Client: The target is a bacterial DUF1353 domain-containing protein: MWITDVHVTDVDGSFGDFMLEEALVYMDGNDKEWITPPLFVSDLSSIPALLRPFIPKTILGKAPWLHDYLYRTQPEGVTRKRADQLFKEGALDEGMPHWKSHIMYRGLRLGGWMAWRKNKKLISSGVA

The starting minibinder is: MSARDELLLREARQYIRYLEAYLRNGTPPENAPEAAKSFRSPEDARKNLRYARRLVRKIERRRA

Co-folded model of the target and the binder:
């Protein structure tokens, strides 16, 4: 269940680059709270380019924000599979049709590993 | 303006100071905002700095 709405600013007028003006809060089906902080900037790059046409350019869904934040930060105990599940669950909760959410989930499972691996390497940068 | 705007302005100004210190020295201030966990390069930091500065100006215009 989404506790908050997405409030963003488009600070340079380009598509895909937005900054959260307010924390985005999701309560999952196990009553765990997931917080995407204010000031987080995203172009939603955790979603493979092939899947992006299924997300309207003029509407920023809540699920893509949480998903990108989890991919970039990879909190302890959070797997790529769990982040992808949260996208599907969150998308269903904001009204995405089941067939579309399933297609999106499968696409993330197949293609999200590249973004996850890139971010994981960046997180561990500075390890000799 | 609203209490929400005041908090956001305060957080954005803190983030700007963090980003400026990072870009200047590579040694950020102690209490990094949670958003700082999401960027990984000087290029990301410059982008985030540009957006945070624009957000501050946007809020300040609403208060005027």
């Amino acid at each position: 269940m989404w506790i908050t709405d997405v409030h963003v600013t488009d600070v340079d007028g380009s598509f895909g680059d937005f900054m959260l003006e307010e924390a985005l809060v999701y309560m999952d089906g196990n009553d765990k709270e997931w917080i995407t902080p204010p000031l987080f900037v995203s172009d939603l790059s955790s979603i493979p380019a092939l899947l992006r046409p299924f997300i309207p350019k003029t509407i920023l869904g809540k699920a893509p924000w949480l998903h990108d934040y989890l991919y970039r930060t990879q909190p302890e105990g959070v797997t790529r599979k769990r982040a992808d599940q949260l996208f599907k669950e969150g998308a269903l909760d904001e009204g995405m049709p089941h067939w579309k959410s399933h297609i999106m989930y499968r696409g993330l499972r197949l293609g999200g590993w590249m973004a996850w691996r890139k971010n994981k390497k960046l997180i561990s940068s500075g390890v000799a | 303006m609203s209490a929400r705007d005041e908090l956001l302005l305060r957080e954005a100004r803190q983030y700007i100071r963090y980003l400026e210190a990072y870009l200047r020295n590579g040694t950020p201030p102690e209490n990094a905002p949670e958003a700082a966990k999401s960027f990984r390069s000087p290029e990301d930091a410059r982008k985030n700095l540009r957006y945070a500065r624009r957000l501050v100006r946007k809020i300040e215009r609403r208060r005027a």

Consultant: The structures here are computed, so every effect on binding is a prediction rather than a measurement.

Client: The first step is K58I. Lys58, in the binder's third helix, forms a salt bridge with target Glu21. What happens?

Consultant: The mutation is expected to help greatly, and this design becomes the parent. Ile58 only grazes target Thr9. Binder Leu55 trades target Glu21 for Thr9, while binder Asn48 and Tyr51 lose target Val41 and Met19, respectively. The helix may settle differently, but these contacts don't explain so large a gain.

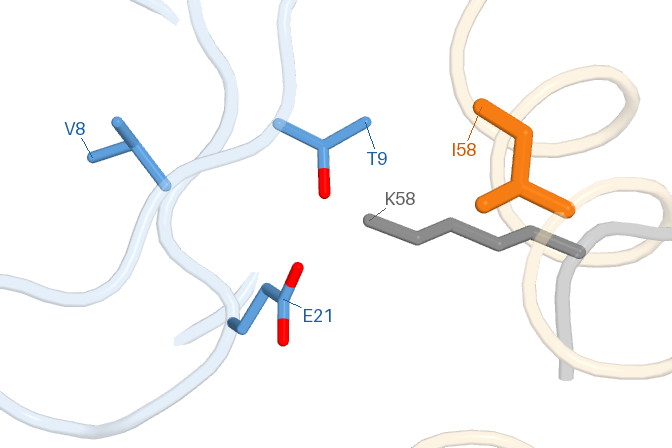
K58I beside target Thr9 and Glu21, with the old side chain gray, the new one orange and target residues blue. In every panel, a dashed line is a polar contact in that particular model; the text goes by what most predictions agree on, which may be fewer bonds.

Client: What about E34A with A35Q? In the second helix, Glu34 rests against target Pro37, and Ala35 against target Leu39.

Consultant: The pair is expected to hurt, so the parent stays. Ala34 still meets Pro37, and Gln35 touches target Leu39 and Phe40 while hydrogen-bonding to the backbone of Pro38. Burying a polar amide there may cost more than the bond repays, though neither mutation is isolated.

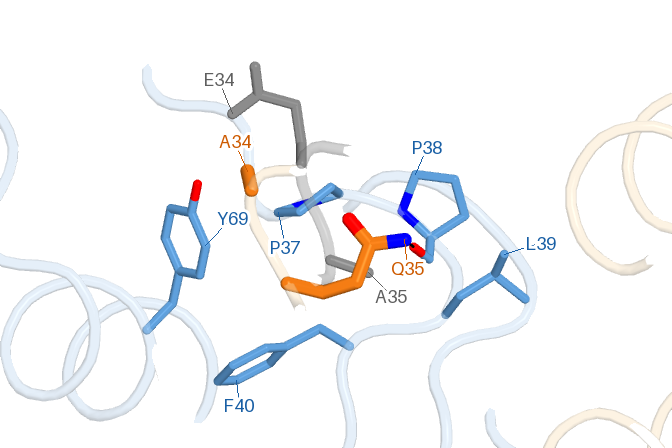
E34A and A35Q with target Pro37, Pro38, Leu39 and Phe40.

Client: And L55F? Leu55, in the third helix, lies against target Thr9 and Met19.

Consultant: It is expected to hurt, and leucine is retained. Phe55 keeps those partners and adds target Val11, Glu21 and Leu39. Binder Pro28 also reaches target Ala128, and binder Arg40 hydrogen-bonds to the backbone of target Arg72. More contact need not mean a better fit: the ring may crowd this spot.

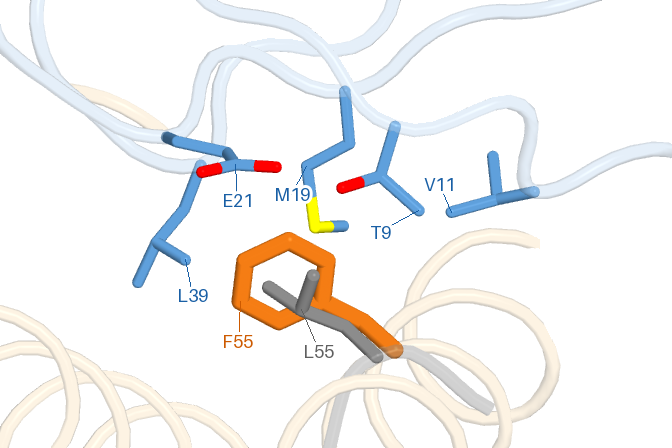
L55F among target Thr9, Val11, Met19, Glu21 and Leu39.

Client: K47L changes a third-helix lysine that forms a salt bridge with target Asp17. How does it fare?

Consultant: It is expected to make little difference and is not carried forward. Leu47 only brushes Asp17, which suggests the salt bridge contributes little, as is common for charge pairs exposed to water.

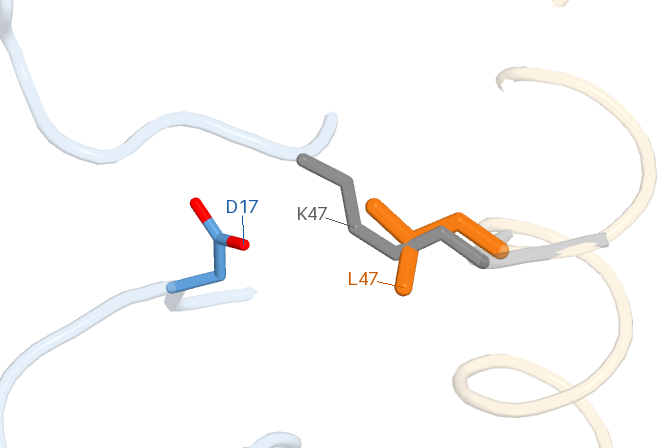
K47L next to target Asp17.

Client: Next come Y15I and A52Y. Tyr15, in the first helix, leans on target Leu39, and Ala52, in the third, just reaches target Met19.

Consultant: Together they are expected to hurt badly, and both are dropped. No reliable bound arrangement emerges, so the new contacts are unknown. Losing the ring over Leu39 or forcing a large one in beside Met19 could be responsible.

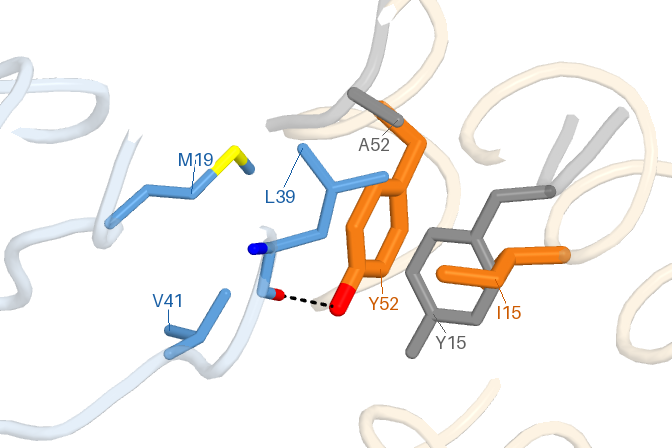
Y15I and A52Y with target Met19, Leu39 and Val41.

Client: How about R40H with Y51R? Arg40, in a binder loop, touches target Leu122 and Ile123. Third-helix Tyr51 contacts target Val11, Asp12, Asp17 and Val41, with a hydrogen bond to Asp17.

Consultant: This step is expected to hurt, leaving the parent unchanged. His40 keeps the loop's contacts and hydrogen-bonds to the backbone of target Arg72. Arg51 still touches the valines and forms salt bridges with Asp12 and Asp17, while binder Arg50 also pairs with Asp12. Charge pairing may not replace a well-seated ring, but the mutations' effects can't be separated here.

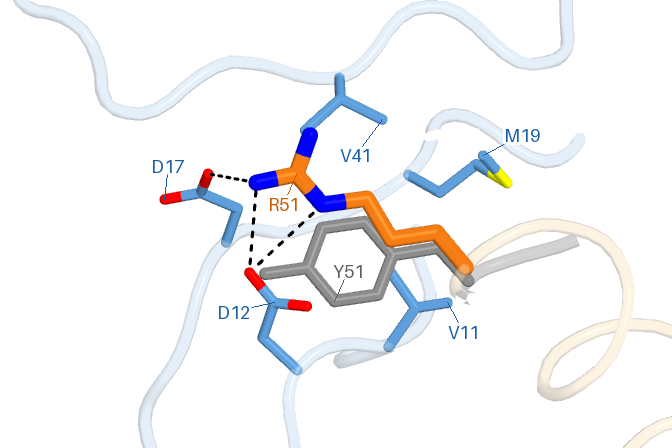
Y51R with target Val11, Asp12, Asp17 and Val41.

Client: What do E34W and A52I do? Binder Glu34 sits against target Pro37, and binder Ala52 skims target Met19.

Consultant: They are expected to hurt severely, so neither is kept. The binder's placement becomes uncertain. Both mutations add bulk, and either might prevent its helix from lying close to the target.

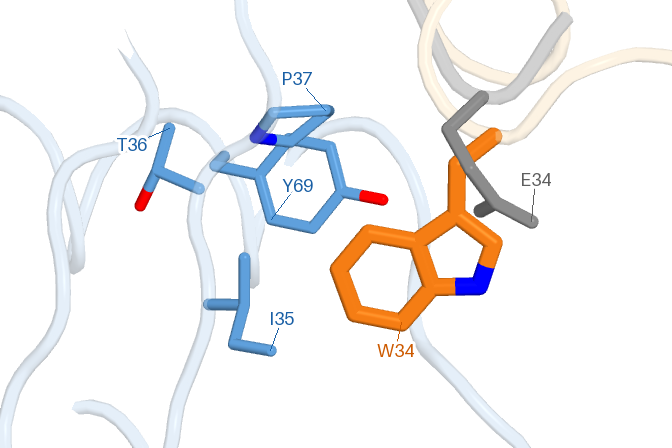
E34W near target Ile35, Thr36, Pro37 and Tyr69.

Client: Now L8V, Y15K and Y51D. In the first helix, Leu8 touches target Glu21 and Tyr15 touches target Leu39. Binder Tyr51 covers the patch around target Val11 and Asp17.

Consultant: The combination is expected to hurt greatly and is discarded. There is no dependable model of the complex. Asp51 would plausibly repel target Asp12 and Asp17, although weaker hydrophobic packing by the first helix could matter too.

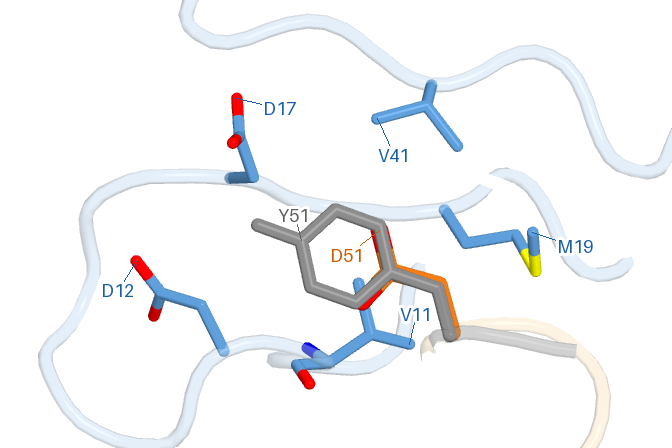
Y51D overlaid on the parent's pose, with target Val11, Asp12, Asp17 and Val41.

Client: What about Y51F alone? It keeps the ring that meets target Val11 and Val41, without the hydroxyl available to target Asp17.

Consultant: That is expected to hurt badly, so tyrosine stays. The variant finds no convincing position on the target. Since only the hydroxyl is removed, its hydrogen bond to Asp17 probably helps locate the ring on this partly acidic, partly hydrophobic patch.

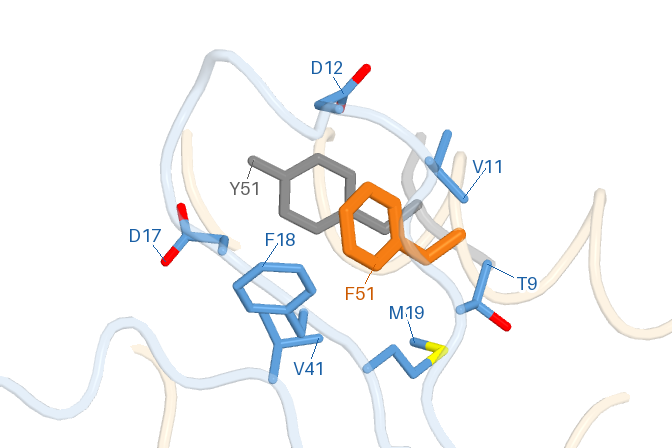
Y51F surrounded by target Val11, Asp12, Asp17, Met19 and Val41.

Client: And I58F, where the parent's isoleucine makes glancing contact with target Thr9?

Consultant: Phenylalanine is expected to hurt greatly, and Ile58 remains. Phe58 touches Thr9 just as lightly, so the contacts don't account for the loss. Hydrophobicity alone seems insufficient at this position.

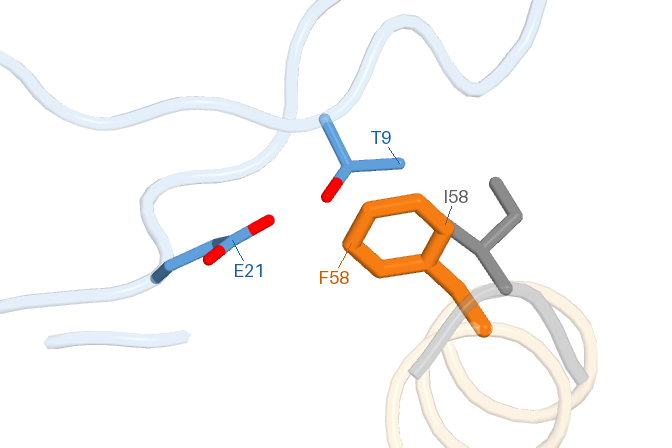
I58F beside target Thr9 and Glu21.

Client: R40E reverses the charge of the loop residue lying against target Leu122 and Ile123. What follows?

Consultant: The reversal is expected to hurt severely and is not adopted. No trustworthy binding geometry results. A short, negatively charged side chain may cover those hydrophobic residues poorly, even with positively charged target Arg72 nearby.

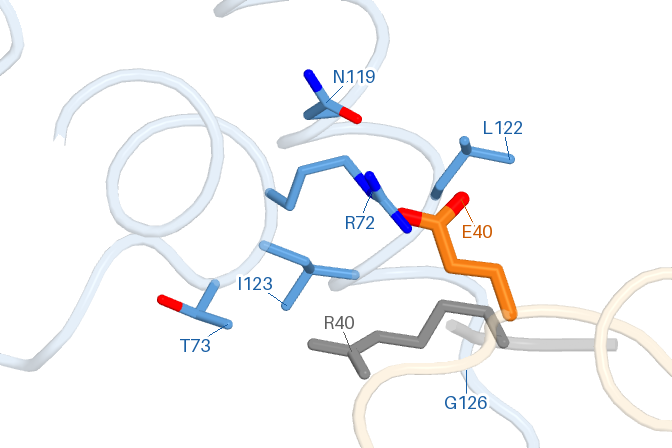
R40E overlaid on the parent's pose, with target Arg72, Leu122 and Ile123.

Client: Consider Y51M with A52D. Binder Tyr51 hydrogen-bonds to target Asp17 and contacts the nearby valines, while Ala52 grazes target Met19.

Consultant: These are expected to hurt greatly, so the parent stands. The way the chains meet is unresolved. Methionine lacks both ring and hydroxyl, and aspartate brings a charge toward hydrophobic Met19; either could be the cause.

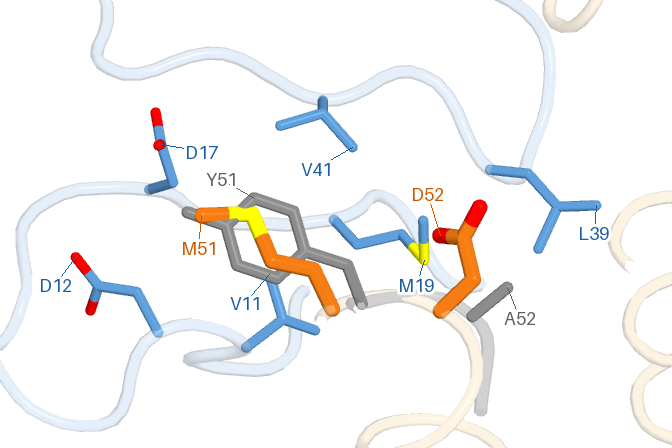
Y51M and A52D overlaid on the parent's pose, with target Val11, Asp17, Met19 and Val41.

Client: What of L8N, E11Y and R40N? Binder Leu8 meets target Glu21, first-helix Glu11 brushes target Pro38 and Leu39, and binder Arg40 meets target Leu122 and Ile123.

Consultant: This set is expected to hurt badly and is left behind. Without a reliable complex, blame is hard to assign. The short, polar asparagines may give up useful packing, or the added tyrosine may get in the way.

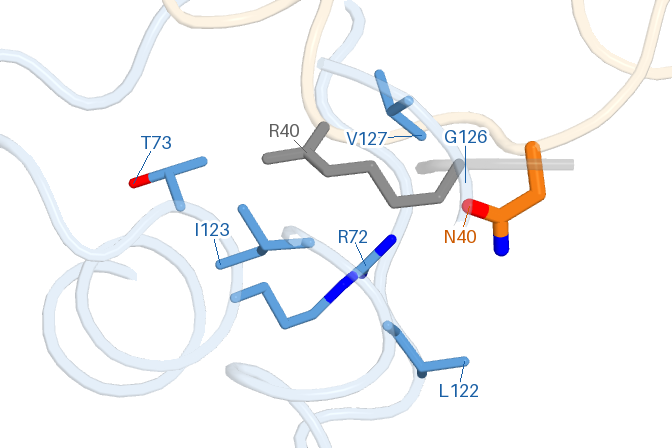
R40N near target Arg72, Thr73, Leu122 and Ile123.

Client: Then A35L and R54L? Binder Ala35 touches target Leu39, and Arg54, in the third helix, lies along target Val11.

Consultant: The step is expected to hurt severely, and neither mutation survives. The binder has no well-defined placement. Leucine might be too long at position 35, or position 54 might need its polar, positive group near the target's acidic loop.

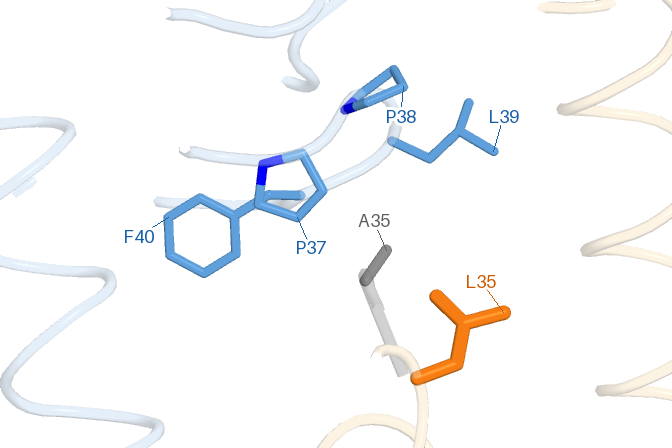
A35L overlaid on the parent's pose, with target Pro37, Pro38, Leu39 and Phe40.

Client: How do R4I, L8F and A52I fare? First-helix Arg4 forms a salt bridge with target Glu22, binder Leu8 contacts target Glu21, and binder Ala52 skims target Met19.

Consultant: They are expected to hurt greatly, so the parent is kept. The new contacts can't be read with confidence. The lost charge pair or the added bulk may matter. Every replacement of Ala52 so far accompanies a large loss, but always alongside other mutations.

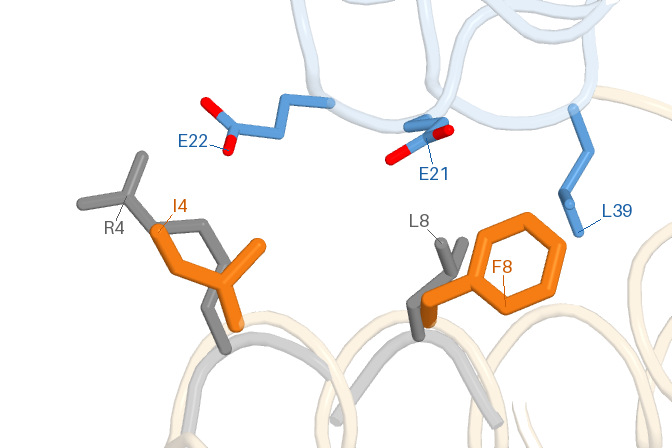
R4I and L8F overlaid on the parent's pose, with target Glu21, Glu22 and Leu39.

Client: What about F39V with R40H? In the binder's loop, Phe39 has no consistent target partner, while Arg40 rests on target Leu122 and Ile123.

Consultant: This pair is expected to help, and both enter the new parent. Val39 makes no lasting contact either. His40 keeps Leu122 and Ile123 and adds a hydrogen bond to the backbone of target Arg72, so its ring may suit a site offering both packing and a polar partner. Valine could also reshape the loop, so neither gets sole credit. The result does suggest that Y51R was the liability when paired with R40H earlier.

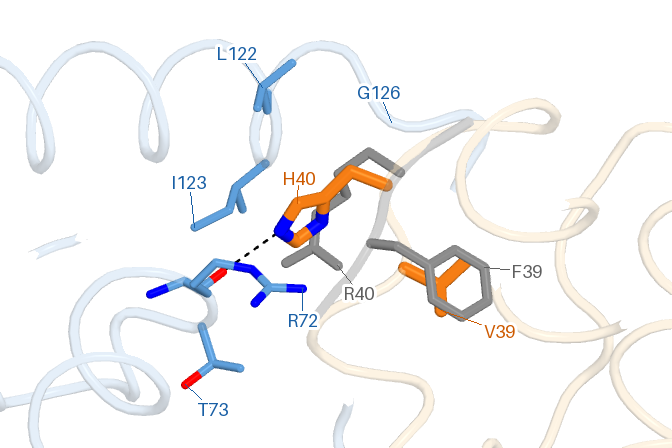
F39V and R40H with target Arg72, Leu122 and Ile123.

Client: And Y18H, A35V and S38A? First-helix Tyr18 has no persistent target contact. In the second helix, Ala35 touches target Leu39 and Ser38 touches target Phe40.

Consultant: Together they are expected to help, and all are carried forward. Val35 spans target Pro37, Leu39 and Phe40, while Ala38 keeps Phe40. Binder His18, Tyr22 and Val39 now gather around the target's terminal Ala128, with Val39 making a backbone-to-backbone hydrogen bond. Binder Ile58 loses target Thr9. Compact valine may fill the hydrophobic patch better than glutamine or leucine, but holding the target's tail could matter as much.

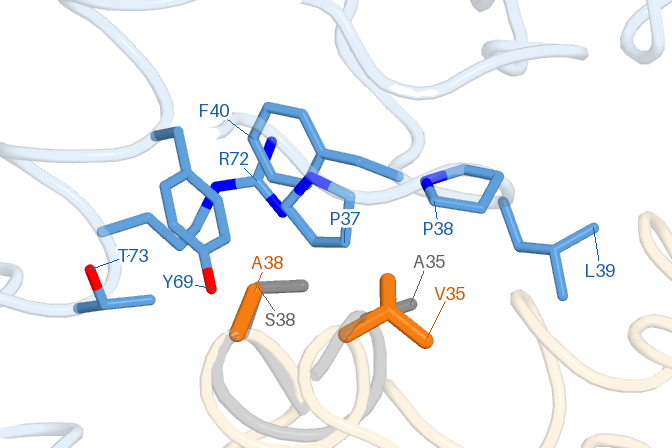
A35V and S38A with target Pro37, Leu39 and Phe40.

Client: Which design is best overall?

Consultant: That one, carrying Y18H, A35V, S38A, F39V, R40H and K58I. It is predicted to bind far better than the starting design, and its interface is modelled with confidence. Its sequence is: MSARDELLLREARQYIRHLEAYLRNGTPPENAPEVAKAVHSPEDARKNLRYARRLVRIIERRRA

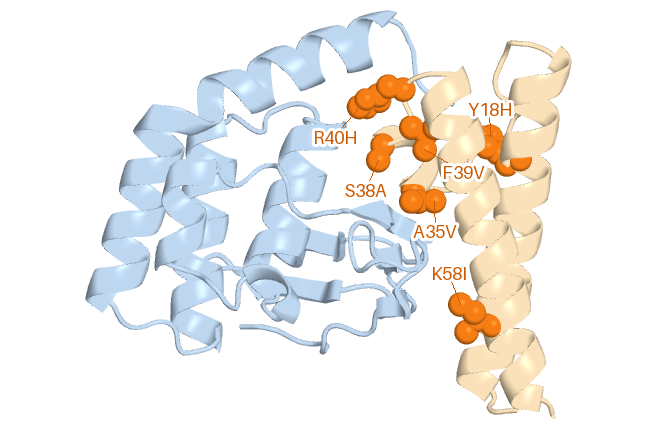
The whole final complex, with the target pale blue, the binder pale orange and side chains that differ from the start as orange spheres.

Client: So what does this target want from a binder?

Consultant: The predictions favor tyrosine at binder position 51, with its ring against target Val11 and Val41 and hydrogen bonds to Asp12 and Asp17. Along the same helix, they prefer Leu55 over target Thr9 and Met19, and isoleucine at 58, whose benefit the contacts leave unexplained.

Evidence from combined mutations favors binder His40 against target Arg72, Leu122 and Ile123, and small hydrophobic side chains at 35 and 38 around target Phe40. Binder His18, Tyr22 and Val39 hold target Ala128. The best model also retains binder Arg4, Leu8, Tyr15 and Arg54, facing target Glu22, Glu21, Leu39 and Val11 respectively, along with small Ala52, though none of these is tested alone.

The predictions argue against removing the hydroxyl at binder position 51, putting phenylalanine at 55 or 58, or placing glutamate at 40. Despite the target's acidic residues, they appear to favor well-sized side chains and well-placed hydrogen bonds over extra salt bridges.